# An antibody Fv against a DUF2442 domain-containing protein

The starting design was an antibody Fv that sat across the strands and a short helix of a DUF2442 domain-containing protein from Gammaproteobacteria.

Target sequence: MTLPKVSTVIAKPGYILVLKFTDGKTGEVCIAESLHGPLFEPLRKPENFLLAAVDDFGAVYWPLPECNHTPDYAPDALYRMLG

Starting design: VH: QVQLVQSGAEVKKPGSSVKVSCKASGGSVSTTPVSWVRQAPGQGLEWMGWIFPDLDLTNYAQKFQGRVIITADESSNTAYMELNSLKSEDTAVYYCAKTDDELWPSLGRDGALIFDIWGQGTMVTVSS VL: DIVLTQTPLSLPVSLGDQASISCRSSQSLLRGKDDSYLHWYLQKPGQSPKLLIYKASNRFSGVPDRFSGSGSGTDFTLKISRVEAEDLGVYFCSQSLTIQLMTFGAGTKLELK

Predicted structure:
């Protein structure tokens, strides 16, 4: 059994991620309640949240300009949120 | 290689609607976004919106919100753009455009709209 | 909205000249440290636009090496080292910082003197 990997992410206003996984599963999740603390608080700004991308490991991350620490979100957590 | 072939030129009256088709061959209409871009005579390019059929997702430029409907029919491998309540300033060439499937894994992971594939364009003329 | 301002709007040249076209963005187009989401297209008369440069400096496949892009953040330049007749047309910059909004510059017409 392999861990889930995101193949495509599209961020929408309202802190929503539209996801496609490598196994073909698709859906949307709202992550608004995760956006707290020093790492994730910057994503409450829409211009930052909308930069969501997929890294080489199939995780969602935000390549924020001028940040030393890049927020990311584990693909297995996102997969479970789709149900 | 993916090709996009659009429907023929149309002449429309103000207040009517137009629906332009964009058929993909050599690749899928569904696996990367299909965007619509228009160009009024002698003017620049204006992005209208996109559809991403695999994600069941559409997105429209604010200027066209409420007037444009972008759809796709996966069985015919065709995308459509319908523009309603036509005015004379809607006279333009309408293009469909997309990113090739081979480029999308690297460029699409960044969420970038980069158009290496364009349809031939469809002239829509709105005149009384 | 992210506004792209191209200069000049018209660039008369002789064949063999070097040409330089500027595109300035109202907002930074950087994602992360290094990537700027500014792209260049050429539209020849009567044709669809064609991709030349993506992400500021990457030449698309089949584009001659006389084309080069440079710049980062808000200021970008397209250079043609030796203009050939097939290079004439209108050059557009575009930005796709997010998939939610794409915009184009007004275009720069490269034309013979």

Numbering is sequential along each chain; binder residues are marked heavy or light, and all others belong to the target. Every structure and change in binding described here was computed, and none was measured.

Heavy W50, F52, L55 and L57 in CDR-H2, together with light I99, surrounded the strand residue I10, while heavy D54 formed a salt bridge with K20. From CDR-H3, heavy R109 engaged V54, D55 and D56. The light chain covered the helical L50 and L51 and hydrogen-bonded to the backbones of A11, L51 and P63. Each round edited the best design so far, called the template, and was judged against it.

## Round 1: heavy L55P

Proline replaced heavy L55, which lay against I10 and V18. The edit was predicted to be deleterious. Proline touched K20 and T26 instead, suggesting that its compact ring could not cover the hydrophobic pair.

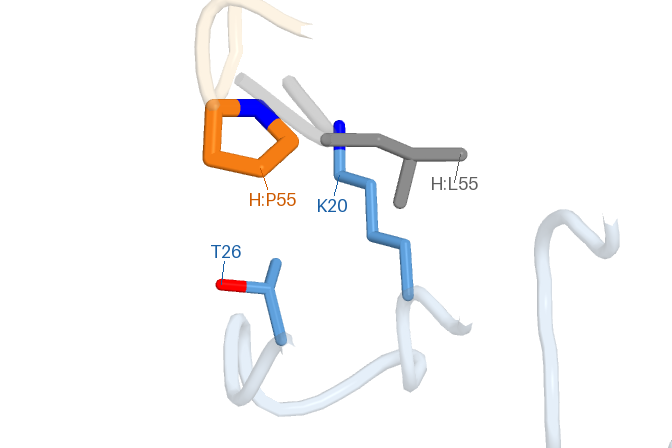
Heavy L55P near K20 and T26, with the old binder overlaid on the new pose (old side chain gray, new orange, target residues blue). Dashes in these pictures mark polar contacts in a single prediction; the text counts only contacts that most of the models share.

## Round 2: heavy G108D

Heavy G108, with no stable target contact, became aspartate. The predicted effect was neutral, and the template stayed. Aspartate also found no partner, which probably left its charge with little influence.

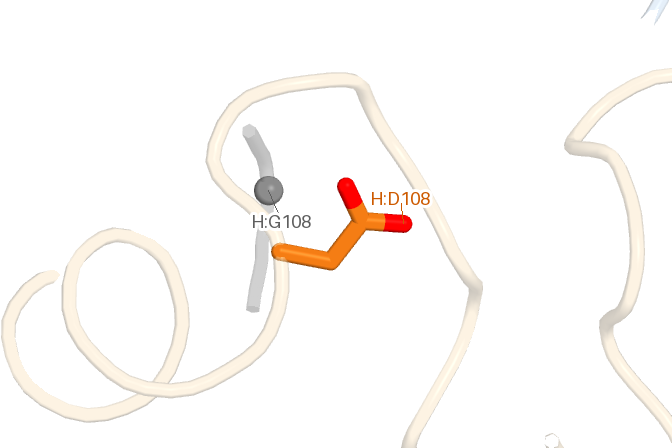
Heavy G108D, with the old binder overlaid on the new pose and no target residue close enough to draw.

## Round 3: heavy L55S and W104F, light T98D and I99V

These edits replaced heavy L55 on I10 and V18, heavy W104 grazing T8, light T98 on L50 and light I99 on I10. Together they were predicted to be strongly deleterious. The variant could not be placed reliably. Reduced hydrophobic cover is a plausible cause, but no single edit can be blamed.

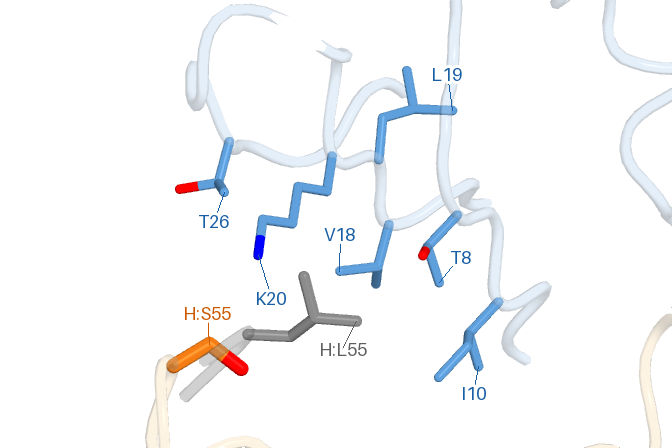
Heavy L55S overlaid on the template's pose, near T8, I10, V18 and K20.

## Round 4: heavy W50I, L57S and W104Y, light T98W

Beforehand, heavy W50 touched I10, heavy L57 spanned I10, K12 and V18, heavy W104 grazed T8, and light T98 met L50. The combination was deleterious in the prediction. Light W98 contacted E47, L50 and L51 and hydrogen-bonded to the E47 backbone, but the three new heavy residues made little or no contact, and heavy R109 left V54. Losses along the strands may have outweighed the added contact.

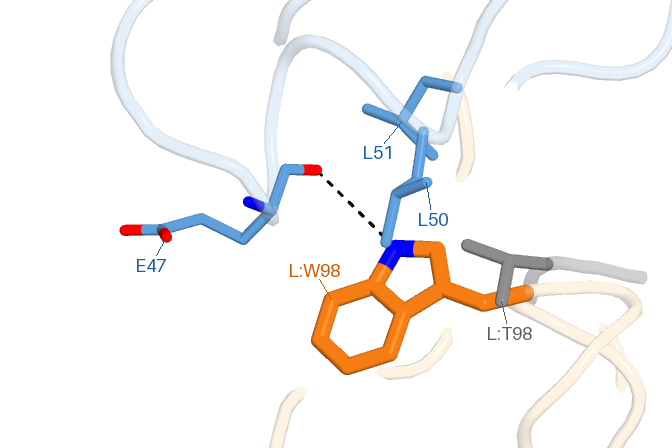
Light T98W beside E47, L50 and L51.

## Round 5: heavy L55R

Arginine took the place of heavy L55 over I10 and V18. A strongly deleterious effect was predicted. No dependable pose emerged, although the cost of burying a charge against nonpolar side chains would be a reasonable explanation.

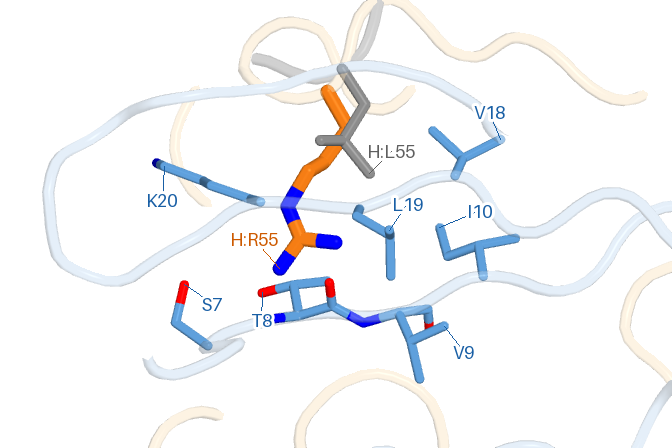
Heavy L55R overlaid on the template's pose, near T8, I10, V18 and K20.

## Round 6: light R31Y

Light R31, which rested on L51 and P63 and hydrogen-bonded to the L51 backbone, became tyrosine. This was predicted to be deleterious. Tyrosine kept those interactions and added A53, but heavy R109 shifted onto A53 and lost its hold on V54 and D55. The penalty may therefore have arisen indirectly, in CDR-H3.

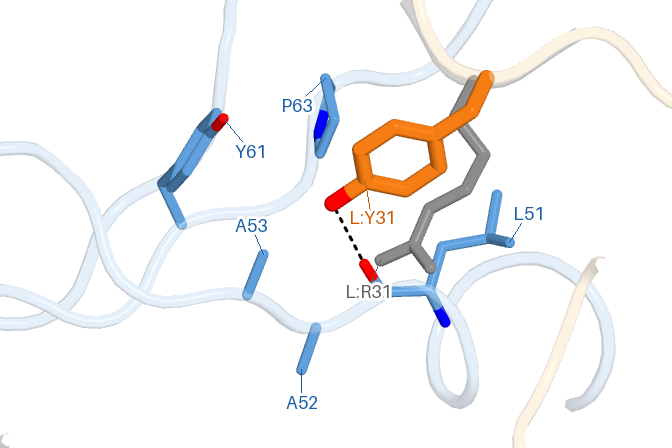
Light R31Y among L51, A52, A53, Y61 and P63.

## Round 7: heavy D110S

Serine replaced heavy D110, which only brushed A53. Predicted to be beneficial, the edit entered the template.

Serine settled against A53, and the loop's contacts rearranged. Heavy G108 took over the main-chain hydrogen bond to V54 from heavy R109, which gave up D55 and its D56 salt bridge, touched S7 and paired with the V9 backbone. Removing the carboxylate probably let CDR-H3 lie closer and bond to two strands at once.

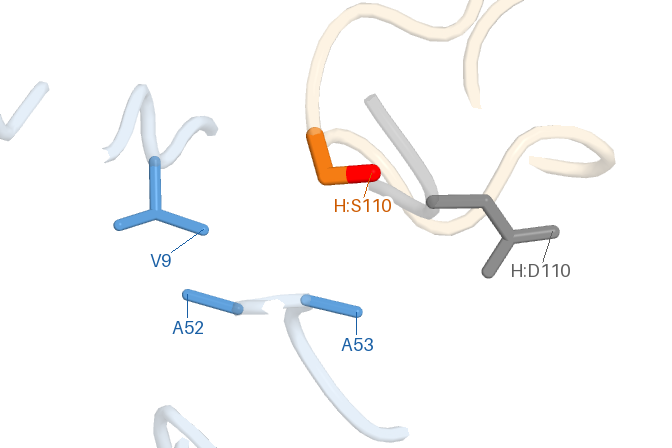
Heavy D110S near V9, A52 and A53, with the old binder overlaid on the new pose.

## Round 8: heavy D54L

Heavy D54, the salt-bridge partner of K20, was changed to leucine. The computed effect was deleterious. Leucine still lay against K20, but nonpolar contact apparently could not replace the charge pairing.

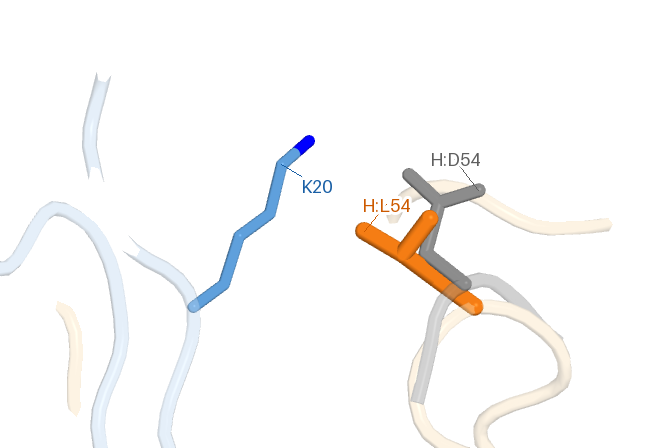
Heavy D54L beside K20.

## Round 9: light R31M

Methionine replaced light R31, which in this template rested on P63. The edit was predicted to be deleterious. Methionine reached both L51 and P63, yet heavy R109 moved onto A53 and away from S7, V9 and V54. Since tyrosine brought a similar shift, light R31 may have helped to keep CDR-H3 in position.

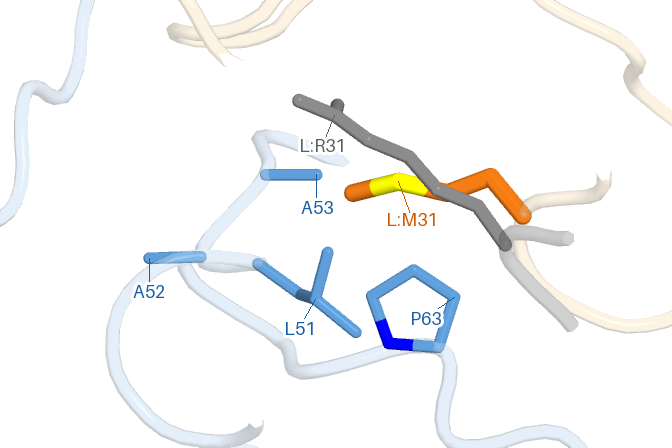
Light R31M with L51, A52, A53 and P63.

## Round 10: heavy L55M

Heavy L55, now touching T26 as well as I10 and V18, became methionine. The exchange was predicted to be neutral and was not kept. Methionine retained I10 and V18 and reached T8, L19 and K20. Covering the hydrophobic pair seemed to matter more than extending beyond it.

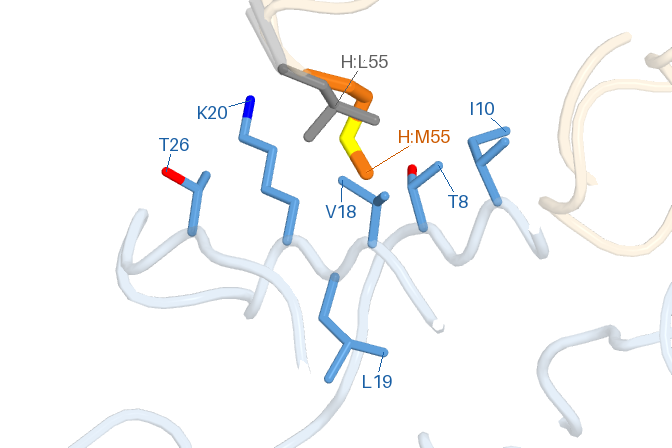
Heavy L55M among T8, I10, V18, L19, K20 and T26.

## Round 11: heavy L57Y and S110F, light L97Q and Q100Y

In the template, heavy L57 covered I10, K12 and V18, heavy S110 met A53, light L97 met L51, and light Q100 touched L50 while bonding to the A11 backbone. The set was neutral in the prediction, leaving the template unchanged.

Both new heavy residues kept their partners. Light Y100 held the backbone bond and leaned on A11 rather than L50, while light Q97 lost L51, which light R31 picked up. Gains and losses may have cancelled.

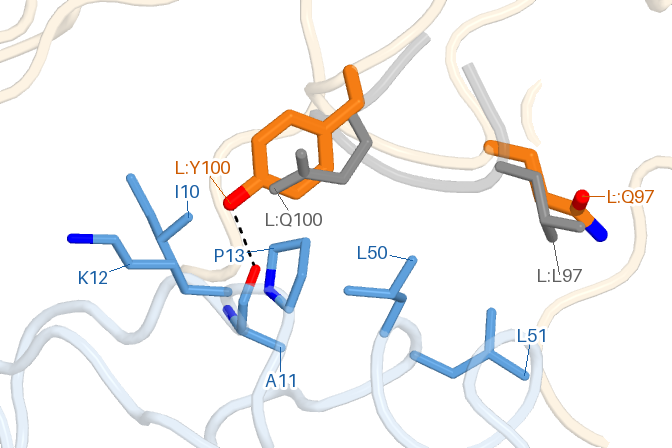
Light Q100Y and L97Q near I10, A11, L50 and L51.

## Round 12: heavy L55T

Threonine was substituted for heavy L55, which covered I10, V18 and T26. The prediction was strongly deleterious. Of these contacts only T26 remained, and new ones from heavy W50 to I10 and light R31 to L51 did not compensate. Threonine was probably too short and polar for the site.

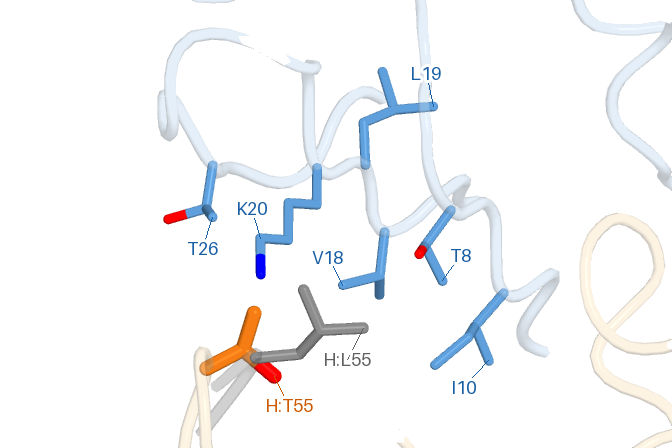
Heavy L55T with I10, V18, K20 and T26.

## Round 13: light L30I

Light L30, in marginal contact with P65, became isoleucine. A deleterious effect was predicted. Isoleucine had no persistent contact, while light R31 gained interactions with L51 and the A52 backbone. These changes did not explain the result.

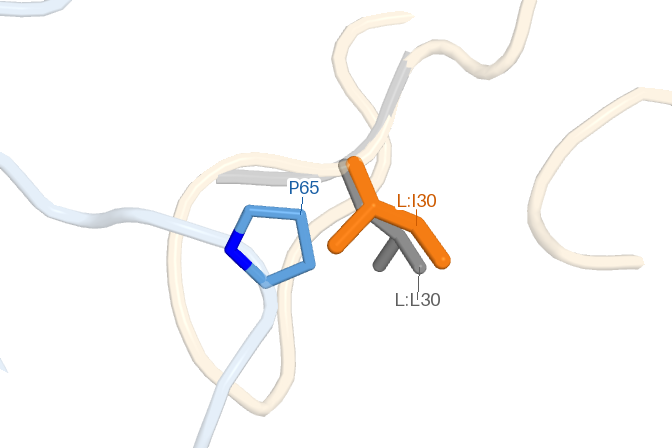
Light L30I near P65.

## Round 14: heavy G111L

Leucine replaced heavy G111, which just reached I10. The edit was predicted to be deleterious. Leucine only skimmed T8, V9 and I10, while heavy R109 lost S7 and its V9 bond, and heavy S110 lost A53. The added bulk likely disturbed the loop's close fit.

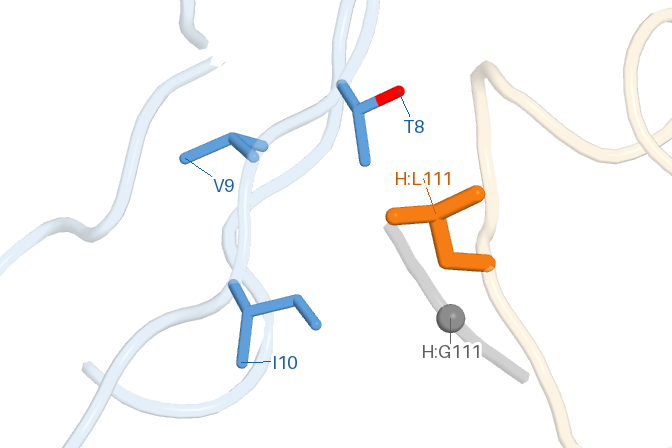
Heavy G111L beside T8, V9 and I10.

## Round 15: heavy F52W

Heavy F52, seated on T8 and I10, was enlarged to tryptophan. The modelled outcome was deleterious. Tryptophan kept both partners, but heavy G108 and R109 lost their main-chain bonds to V54 and V9, and the arginine returned to D55 and D56. The larger ring may have undone the arrangement gained in round 7.

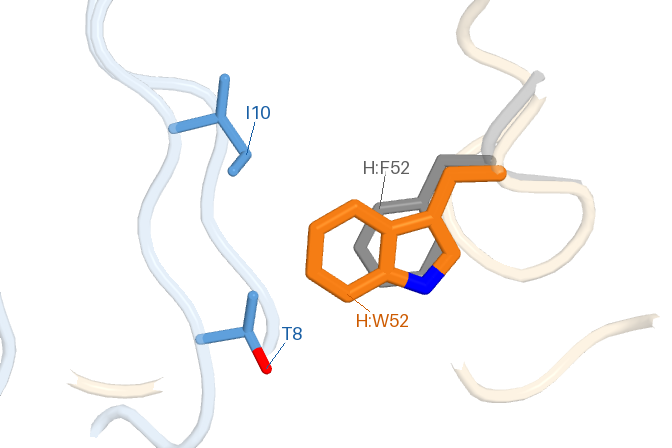
Heavy F52W with T8 and I10.

## Round 16: light Q100Y

Light Q100, which touched L50 and hydrogen-bonded to the A11 backbone, became tyrosine, this time alone. The edit was predicted to be beneficial and was carried forward. Tyrosine preserved both interactions and also lay against A11; light R31 gained L51, while light T98 loosened from L50. The ring probably buried more surface without sacrificing the hydrogen bond, an advantage the accompanying edits may have masked in round 11.

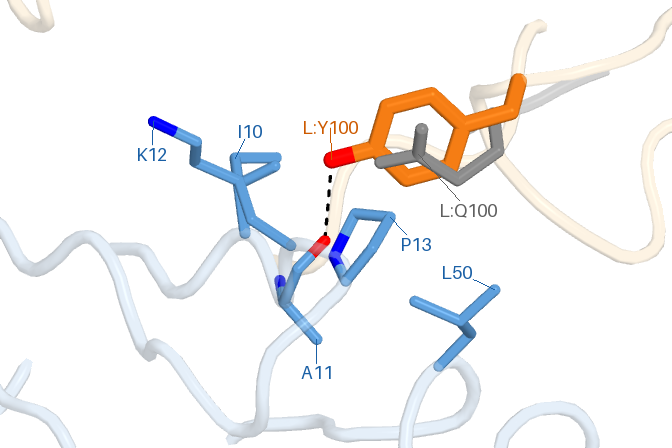
Light Q100Y among I10, A11, K12, P13 and L50.

## Round 17: heavy S106A, S110G and A112G, light T98I

Heavy S106 and A112 had no stable contacts, heavy S110 rested on A53, and light T98 grazed L50 and L51. The four edits were together predicted to be beneficial and joined the template.

Light I98 sat against L50 as light Y100 withdrew from it, and heavy G110 lightly touched V9 and I10. Heavy D54 and L55 closed on K20, and light R31 regained its L51 backbone bond. Better hydrophobic cover of L50 and a less crowded CDR-H3 may both have contributed, but neither was isolated.

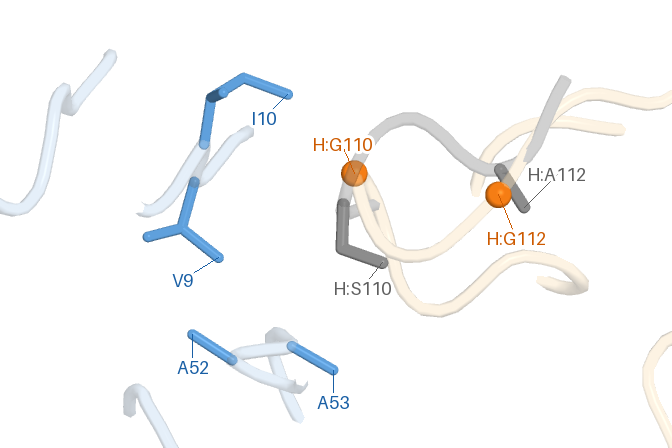
Heavy S110G and A112G near V9, I10, A52 and A53.

## The resulting design and what the target favored

The round 17 design was the best overall, with a confidently modelled interface and predicted binding far better than that of the start. It carried heavy S106A, D110G and A112G, and light T98I and Q100Y.

Final design: VH: QVQLVQSGAEVKKPGSSVKVSCKASGGSVSTTPVSWVRQAPGQGLEWMGWIFPDLDLTNYAQKFQGRVIITADESSNTAYMELNSLKSEDTAVYYCAKTDDELWPALGRGGGLIFDIWGQGTMVTVSS VL: DIVLTQTPLSLPVSLGDQASISCRSSQSLLRGKDDSYLHWYLQKPGQSPKLLIYKASNRFSGVPDRFSGSGSGTDFTLKISRVEAEDLGVYFCSQSLIIYLMTFGAGTKLELK

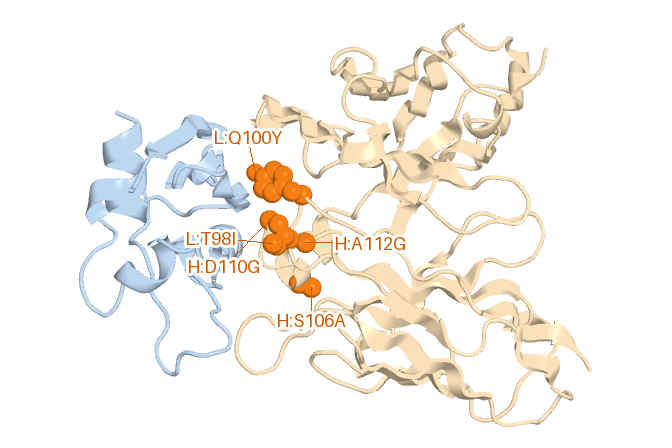
The final complex, with the target pale blue, the binder pale orange and side chains that differ from the start as orange spheres.

The predictions favored hydrophobic cover of the strand face around I10 and V18, supplied by heavy F52, L55 and L57 and light I99. Heavy position 55 called for a long nonpolar side chain, leucine or methionine, with aspartate at heavy 54 to pair with K20. In CDR-H3, they favored main-chain bonds from heavy G108 to V54 and heavy R109 to V9, with glycine at heavy 111 and an uncharged residue at heavy 110. Small size there was not clearly required, since phenylalanine appeared in a neutral combination. On the light chain, they favored arginine at 31 against L51 and P63, tyrosine at 100 against A11 and, less certainly, nonpolar residues at 97 and 98 over the helix.

They disfavored proline, threonine or arginine at heavy 55, loss of the K20 salt bridge, tyrosine or methionine at light 31, isoleucine at light 30, and extra bulk at heavy 52 or 111. Added side-chain contact was generally a poor predicted trade when it came at the expense of CDR-H3's backbone pairing with the strands.